The target is a PadR family transcriptional regulator from Flavobacteriia, possibly a single domain of it: MDLKENEKKELDKLKIGQLVRSMMTIILERDLISEIEIQNLLKKDYSKFNFNVIFPILKKVDKKIPLKDNLLINGNPRYYAKPIENRKTEYLLTNEWKEYNREDFMNWLKRKVSDL

The starting binder is a nanobody (VHH) of 125 residues: EVQLVESGGRLVRTGGSLRLSCAASGYTSSNYIVGWFRQAPGKEREVVAAIRSRNGITWYADSVKGRFTISRDNAKNTVYLQMNSLKPEDTAVYYCARKPYSSDGGLQAGSYDYWGQGTQVTVSS

In silico complex, binder last:
Amino acid sequence: MDLKENEKKELDKLKIGQLVRSMMTIILERDLISEIEIQNLLKKDYSKFNFNVIFPILKKVDKKIPLKDNLLINGNPRYYAKPIENRKTEYLLTNEWKEYNREDFMNWLKRKVSDL
Amino acid sequence: EVQLVESGGRLVRTGGSLRLSCAASGYTSSNYIVGWFRQAPGKEREVVAAIRSRNGITWYADSVKGRFTISRDNAKNTVYLQMNSLKPEDTAVYYCARKPYSSDGGLQAGSYDYWGQGTQVTVSS
């Protein structure tokens, strides 16, 4: 899916948290990034370097513990509560978005997500 | 136009330390990545460390984590690679390179626009 100029302007109106949640849902549910890239998004060093965040962009849901506990790092919710499915695996998306992360997220979209 | 000059490469013993410098001259945007690469004889050039100019965030290859530290001095327009606990496997020509942050290609050598001439590091047994 290729973004047109009008679609880019509508995305610019969203707050960064809404933008990331919307786009990542589409990307994961429609399988628009490689398995290698999904594995990268699970890594702390990759997430820090490419997005300027502290914790991994994605986290696999551990079905052995309650969902609310999956959201926590050191007792604090660091992930959005709604899982996103890709290829029968459920992932949680970091909630660590500030407007200063917008440029990094948009650049990642351009580099890694074909036809958006 | 940007020019990059590496310095500091020399012969050191296994377990030794060495600091490489990458001095930049010329004008460019303020949002770029500097990478240190190395190339041993008969091998492809590989990235070992990278740093983002705007926020100082770093990345390291697994082979050098905990031993190498990339840093920068913005006043001197210089990036450093501190190399500790050196091994014979670290023997290579080391290059610094620069790319715009927004360009494609991640940290692969082919994505970098400007390269230095290289500096030889040799680690003896």
């Amino acid at each position: 899916m290729d973004l047109k100029e009008n679609e880019k302007k509508e995305l610019d109106k969203l707050k960064i948290g809404q933008l990331v949640r919307s786009m990542m849902t589409i990307i994961l549910e429609r399988d628009l990034i490689s398995e290698i890239e999904i594995q990268n998004l699970l890594k702390k060093d990759y997430s820090k370097f490419n997005f300027n965040v502290i914790f991994p962009i994605l986290k696999k849901v551990d079905k052995k513990i309650p969902l609310k506990d999956n959201l926590l790092i050191n007792g604090n919710p660091r992930y959005y509560a709604k899982p996103i499915e890709n290829r029968k695996t459920e992932y949680l998306l970091t909630n660590e978005w500030k407007e200063y992360n917008r440029e990094d997220f948009m650049n990642w979209l351009k580099r890694k997500v074909s036809d958006l | 136009e940007v020019q990059l000059v590496e310095s500091g490469g020399r012969l050191v013993r296994t377990g030794g330390s060495l600091r490489l410098s990458c001095a930049a001259s010329g004008y460019t945007s303020s949002n770029y990545i500097v990478g240190w690469f190395r190339q041993a004889p008969g091998k492809e050039r590989e990235v070992v460390a990278a740093i983002r100019s705007r926020n100082g965030i770093t990345w390291y290859a697994d082979s050098v984590k905990g031993r190498f530290t990339i840093s920068r001095d913005n006043a001197k327009n210089t990036v450093y690679l501190q190399m500790n606990s050196l091994k014979p496997e670290d023997t290579a020509v080391y290059y610094c390179a620069r790319k715009p942050y927004s360009s494609d290609g991640g940290l692969q050598a082919g994505s970098y626009d400007y390269w230095g001439q290289g500096t030889q590091v040799t680690v003896s047994s």

Residues are numbered sequentially along each chain, not by an antibody scheme. The target site is mostly helical. One stretch holds Asp45, Tyr46, Lys48, Phe49, Asn50 and the loop residue Asn52, and another holds Glu103, Asp104, Asn107, Arg111 and Lys112. The nanobody meets them mainly through its binding loops, CDR1, CDR2 and CDR3.

All structures and binding effects described here are computed predictions, not measurements. Each design makes substitutions in the best binder so far, called the incumbent.

## Design 1: Tyr101Leu

Problem: Binder Tyr101, in CDR3, hydrogen-bonds to target Asp104 and the backbone of target Asn50, and rests against target Asn107. Where is Tyr101Leu predicted to land relative to the starting binder?

Solution: Below it, so the starting binder remains the incumbent. The variant cannot be placed reliably on the target. Leucine has neither a ring nor a hydrogen-bonding side chain, and either loss could matter.

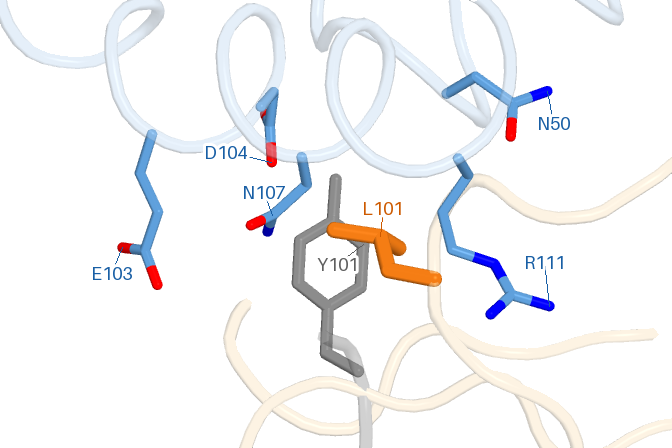
Tyr101Leu, with the old side chain in gray, the new one in orange, and target Asn50, Glu103, Asp104, Asn107 and Arg111 in blue. In every panel, a dashed line is a polar contact in that particular model; the text counts only contacts that most of the models share.

## Design 2: Arg52Pro

Problem: Binder Arg52, in CDR2, lies against target Phe49, hydrogen-bonds to its backbone and forms a salt bridge with target Asp104. Does Arg52Pro hurt predicted binding?

Solution: Yes, severely, and Arg52 stays. No dependable complex emerges. Proline offers neither arginine's charge nor its hydrogen-bond donors, and it may also distort the loop.

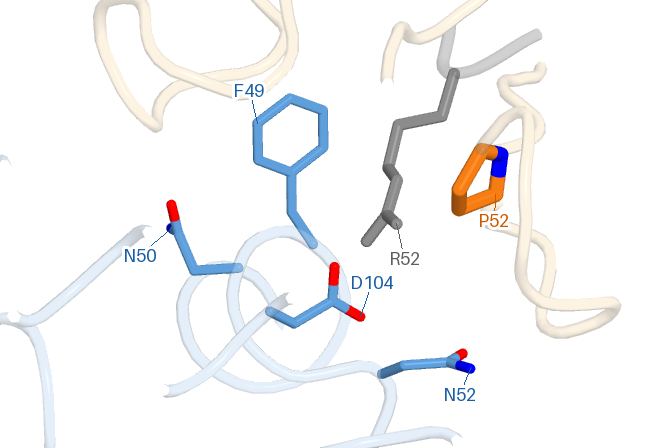
Arg52Pro with target Phe49, Asn50, Asn52 and Asp104.

## Design 3: Tyr101Trp

Problem: Binder Tyr101 still contacts target Asn50, Asp104 and Asn107. In what direction, if any, does Tyr101Trp move modelled binding?

Solution: Upward, and this design becomes the incumbent. Trp101 packs against target Asn50 and Asp104 and hydrogen-bonds to the latter. Its broader ring probably covers this surface better while still offering a donor.

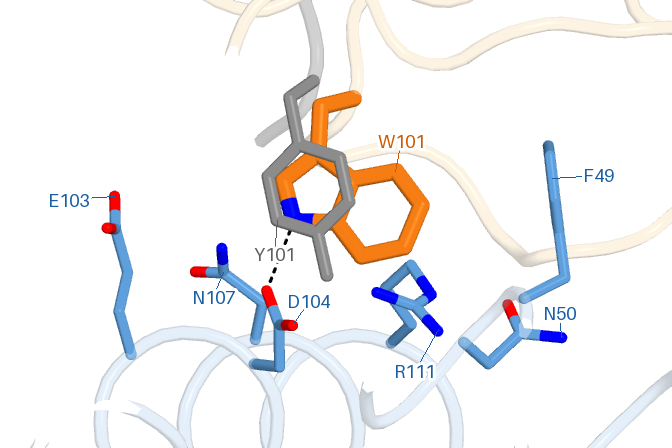
Tyr101Trp with target residues including Phe49, Asn50, Asp104 and Asn107.

## Design 4: Ile33Asn

Problem: Binder Ile33, in CDR1, sits against target Phe49. If we make Ile33Asn, do we lose predicted affinity?

Solution: Yes, it falls sharply, and the substitution is dropped. The binding geometry becomes uncertain. A polar amide is probably a poor replacement for hydrocarbon here, since the target's ring offers little to compensate for shedding water.

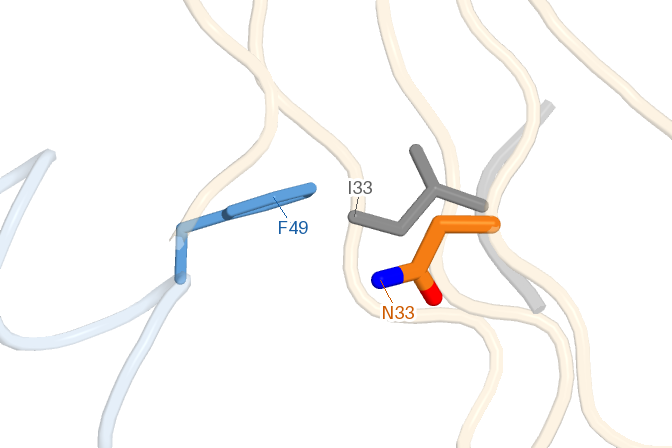
Ile33Asn beside target Phe49.

## Design 5: Arg52Phe

Problem: Binder Arg52 combines packing and a backbone hydrogen bond at target Phe49 with a salt bridge to target Asp104. Is Arg52Phe expected to be a favourable change?

Solution: No, it is predicted to be highly unfavourable, and the incumbent stands. The variant has no trustworthy placement. Phenylalanine could in principle pack against another ring, so this result and proline's together suggest that arginine's polar interactions matter.

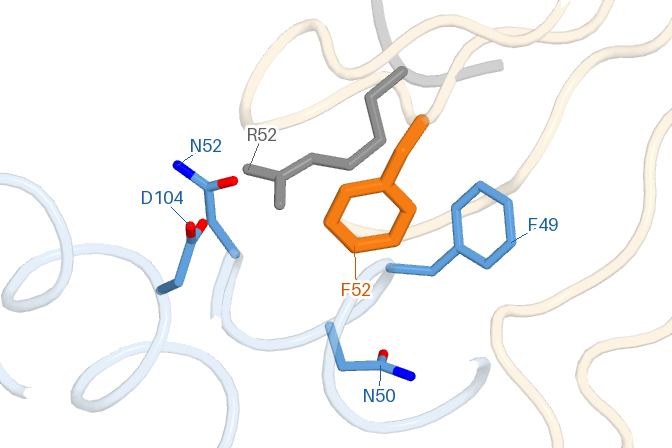
Arg52Phe with target Phe49, Asn50, Asn52 and Asp104.

## Design 6: Arg54Lys

Problem: Binder Arg54, in CDR2, forms a salt bridge with target Glu103. Is the Arg54Lys variant predicted to bind more strongly?

Solution: No, it appears comparable, so Arg54 stays. Lysine makes the same salt bridge, suggesting that either positive side chain can serve here.

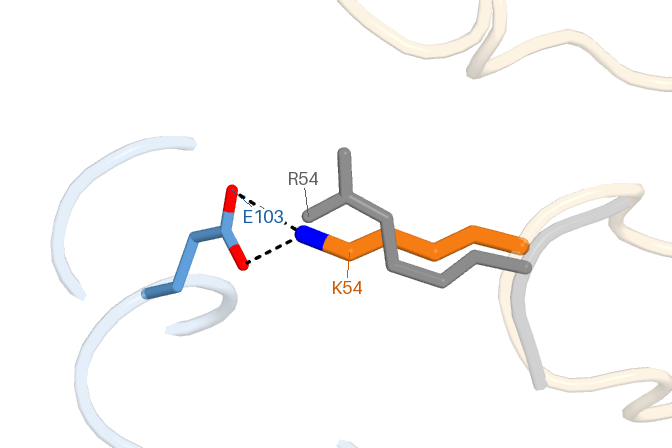
Arg54Lys beside target Glu103.

## Design 7: Asn31Lys

Problem: Binder Asn31, in CDR1, only grazes target Glu103. Where does the prediction place Asn31Lys relative to the incumbent?

Solution: Below it, and Asn31 is retained. Lys31 packs against target Glu103 and forms a salt bridge with it, but the bridge between binder Asp104 and target Lys112 disappears. The new pairing may come at the expense of a better arrangement elsewhere.

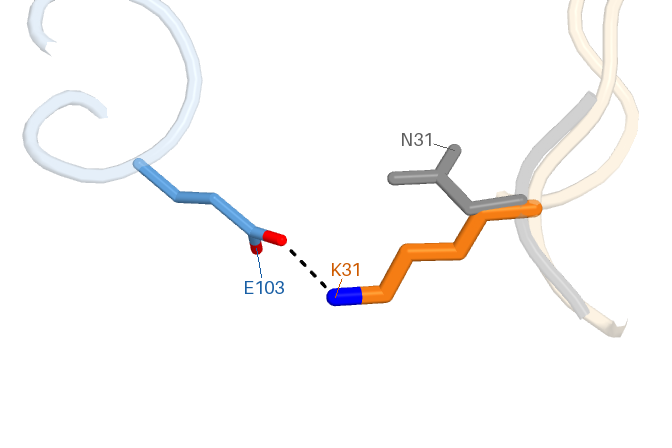
Asn31Lys beside target Glu103.

## Design 8: Ser102Asn

Problem: Binder Ser102, in CDR3, makes only marginal contact with target Arg111. Does Ser102Asn hurt modelled binding?

Solution: No, it is essentially unchanged, and the incumbent stands. Asn102 brushes target Asn107 and Arg111, while binder Trp101 stops packing against target Asp104. The amide seems to find no firm partner.

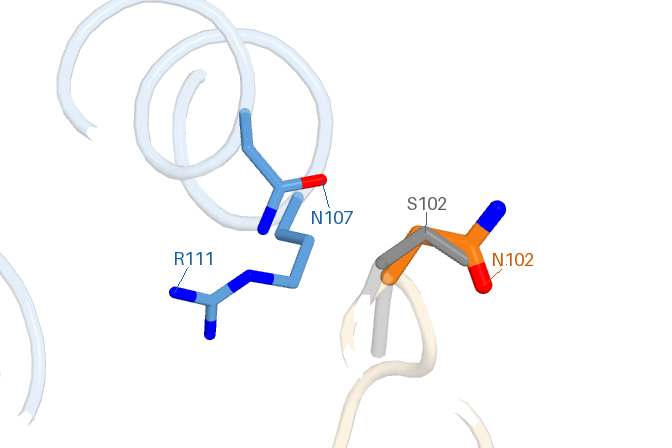
Ser102Asn with target Asn107 and Arg111.

## Design 9: Ser102Glu

Problem: Ser102Glu puts a negative charge in place of the same serine, which lightly touches target Arg111. Which way, if any, does predicted binding move?

Solution: It stays put, and Ser102 is kept. Glu102 lies near the like charge of target Glu103. Binder Trp101 loses its packing against target Asp104, and binder Asp104 loses its bridge to target Lys112. These changes look harmful, so the contacts do not explain the neutral result.

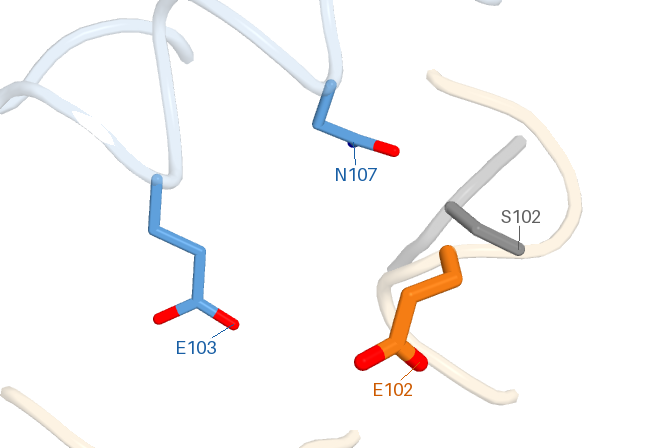
Ser102Glu with target Glu103 and Asn107.

## Design 10: Asp104Tyr

Problem: The binder's own Asp104, in CDR3, forms a salt bridge with target Lys112. If we make Asp104Tyr, do we lose computed affinity?

Solution: No, it holds about level, and the incumbent is unchanged. Tyr104 makes no lasting contact with the target. The bridge probably contributes little, so its loss alone is unlikely to explain the Asn31Lys result.

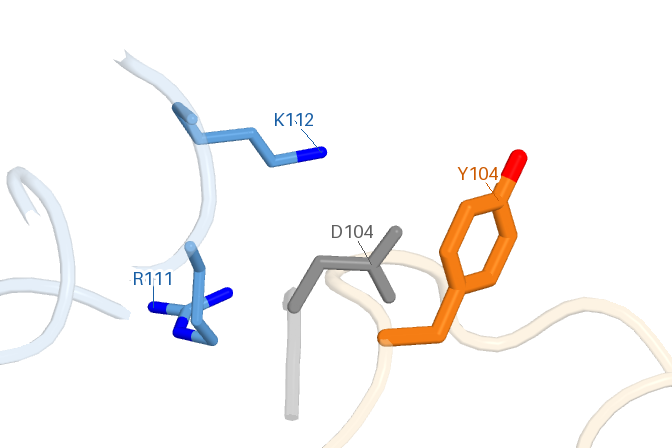
Binder Asp104Tyr with target Arg111 and Lys112.

## Design 11: Gly106Asn and Leu107Phe

Problem: In CDR3, binder Gly106 has no stable target contact, while binder Leu107 leans on target Phe49. Are Gly106Asn and Leu107Phe together predicted to be favourable?

Solution: Yes, and both enter the incumbent. Asn106 packs against target Phe49 and hydrogen-bonds to target Asn50, while Phe107 reaches target Tyr46 as well as Phe49. Binder Trp101 gives up its hydrogen bond and packing with target Asp104. Fuller coverage around the aromatic patch plausibly outweighs that loss, but neither substitution can be credited alone.

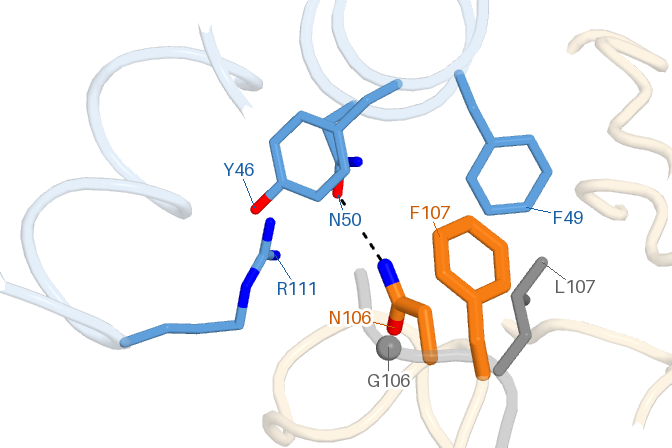
Gly106Asn and Leu107Phe with target Tyr46, Phe49, Asn50 and Arg111.

## Design 12: Ile33Val

Problem: Binder Ile33 packs against target Phe49. Is the Ile33Val variant predicted to bind more strongly?

Solution: Yes, it appears to, and it becomes the incumbent. Val33 touches the same ring, so the contacts alone do not explain the gain. Unlike asparagine, valine keeps the position nonpolar, and being a carbon smaller than isoleucine it may fit more easily around target Phe49.

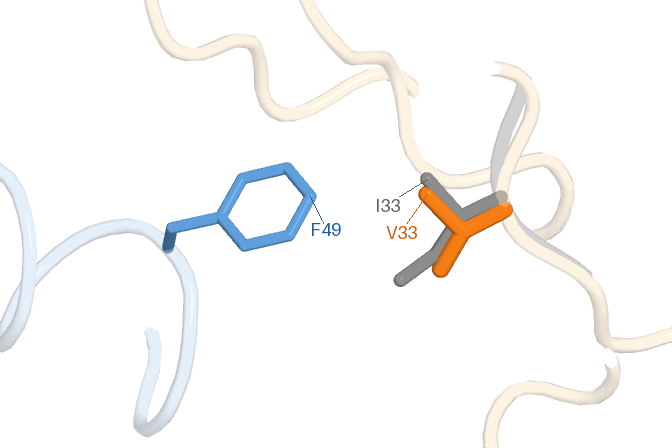
Ile33Val beside target Phe49.

## Design 13: Ser103Arg

Problem: Binder Ser103, in CDR3, just brushes target Arg111. Where is Ser103Arg predicted to land relative to the incumbent?

Solution: On par, so Ser103 stays. Arg103 also has only glancing contact with target Arg111, probably too little for its size or charge to matter.

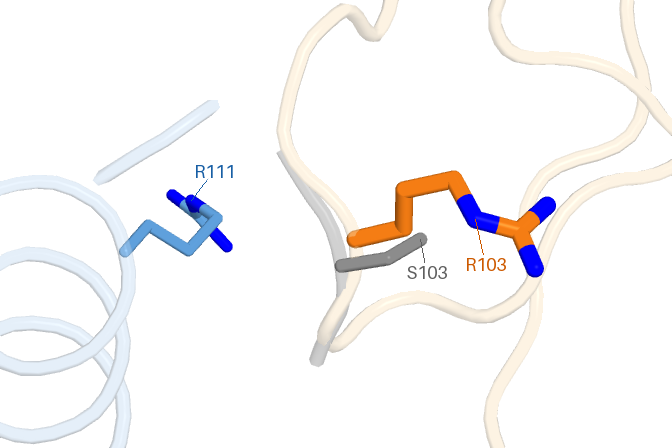
Ser103Arg beside target Arg111.

## Design 14: Asn106Asp

Problem: Binder Asn106 rests on target Phe49 and hydrogen-bonds to target Asn50. Is Asn106Asp expected to hurt binding?

Solution: No, predicted binding is essentially unchanged, and Asn106 remains. Asp106 keeps the packing but trades the hydrogen bond for a salt bridge with target Arg111. Binder Trp101 gains contact with target Asn107, while binder Lys99 now sits near the like charge of target Arg111. Gains and costs may cancel.

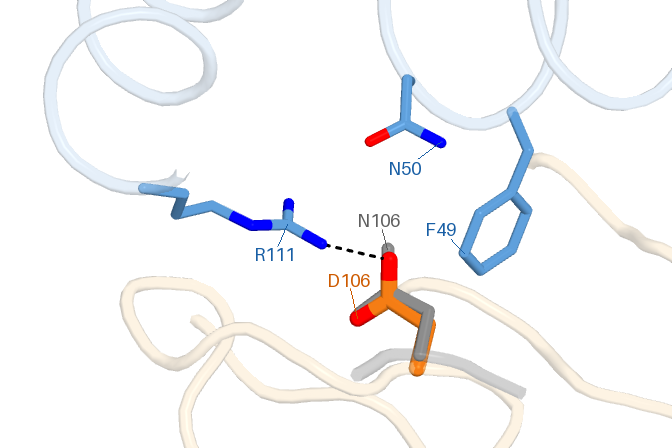
Asn106Asp with target Phe49, Asn50 and Arg111.

## Design 15: Thr58Asp

Problem: Binder Thr58, in CDR2, scarcely reaches target Phe49. In what direction, if any, does Thr58Asp move computed binding?

Solution: In neither, and Thr58 is kept. Asp58 gains a salt bridge and a backbone hydrogen bond with target Lys48. These may only repay the cost of drawing charged groups away from water.

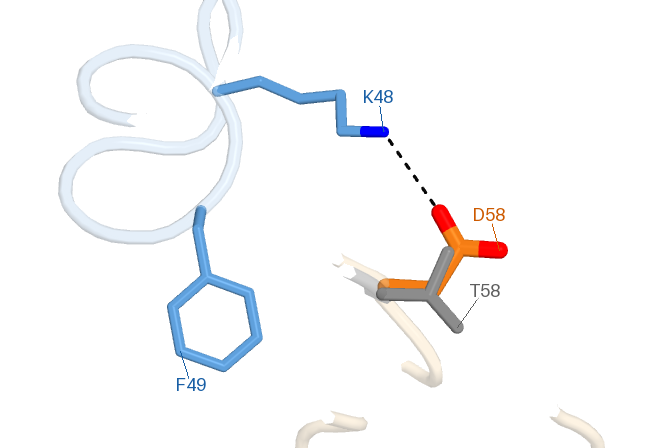
Thr58Asp with target Lys48 and Phe49.

## Design 16: Trp101Tyr

Problem: In the incumbent, binder Trp101 packs against target Phe49 and Asn50. If we restore the original residue with Trp101Tyr, do we lose predicted affinity?

Solution: Yes, it falls, and Trp101 stays. Tyr101 hydrogen-bonds to target Asp104 and the backbone of target Asn50, makes a backbone hydrogen bond with target Arg111, and packs against target Asp104 and Asn107. Tryptophan is thus preferred in both backgrounds, suggesting that its broad packing is worth more than tyrosine's extra polar contacts.

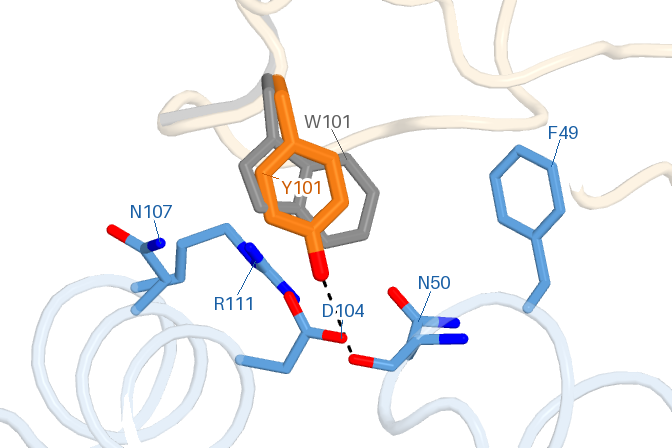
Trp101Tyr with target Phe49, Asn50, Asp104, Asn107 and Arg111.

## Design 17: Phe107Lys

Problem: Binder Phe107 lies against target Tyr46 and Phe49. Is Phe107Lys a favourable change for modelled binding?

Solution: No, it is strongly unfavourable, and Phe107 is retained. Lys107 finds no steady partner on the target. Packing is also lost between binder Trp59 and target Asp45, and between binder Asp104 and target Lys112. A flexible, charged side chain probably suits the aromatic patch poorly, loosening the wider interface.

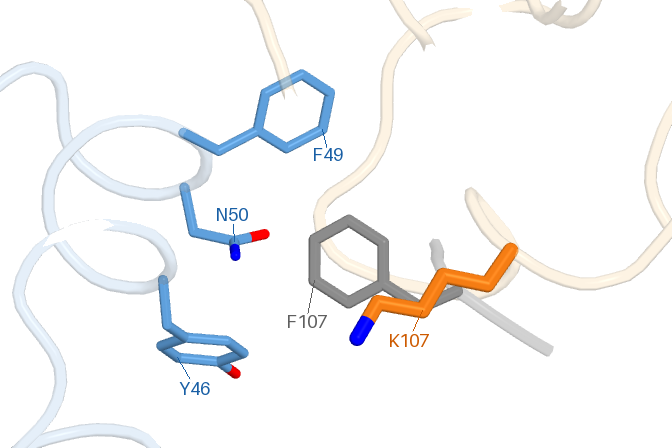
Phe107Lys with target Tyr46, Phe49 and Asn50.

## What the target wants

Design 12 is the best overall, carrying Ile33Val, Tyr101Trp, Gly106Asn and Leu107Phe. It is predicted to bind far better than the starting nanobody, and its interface is modelled with confidence.

Its sequence is: EVQLVESGGRLVRTGGSLRLSCAASGYTSSNYVVGWFRQAPGKEREVVAAIRSRNGITWYADSVKGRFTISRDNAKNTVYLQMNSLKPEDTAVYYCARKPWSSDGNFQAGSYDYWGQGTQVTVSS

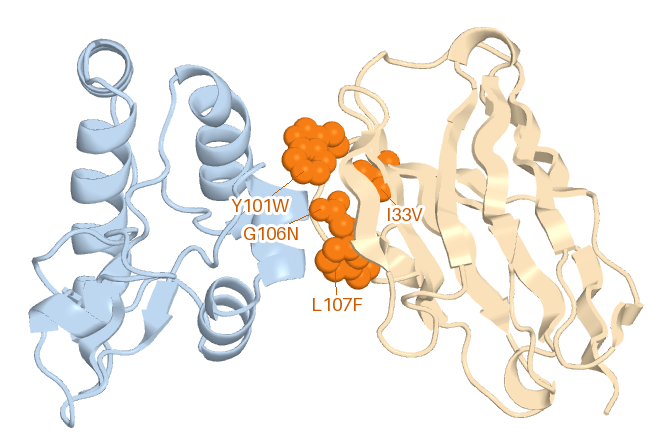
The final complex, with the target in pale blue, the binder in pale orange and the side chains that differ from the start as orange spheres.

The predictions favour a binder that surrounds target Phe49, here with Val33, Ala50, Arg52, Ile57, Trp59, Trp101, Asn106 and Phe107. They prefer a small nonpolar side chain at binder position 33, tryptophan's broad ring at 101, and arginine at 52, which links the backbone of target Phe49 to target Asp104. Phenylalanine at 107, extending the packing to target Tyr46, is favoured in combination with asparagine or aspartate at 106. Binder positions 50, 57 and 59 are untested, as is the salt bridge from framework Lys65 to target Asp45.

Other binder positions appear more tolerant. Either arginine or lysine at 54 pairs with target Glu103, and the substitutions tried at 58, 102, 103 and 104 change little. Added salt bridges bring no predicted gain, and the design with lysine at 31 fares worse. The predictions also disfavour leucine or tyrosine at 101, and they argue most strongly against replacing Arg52 with a nonpolar residue, putting a polar amide at 33, or placing a positive charge at 107.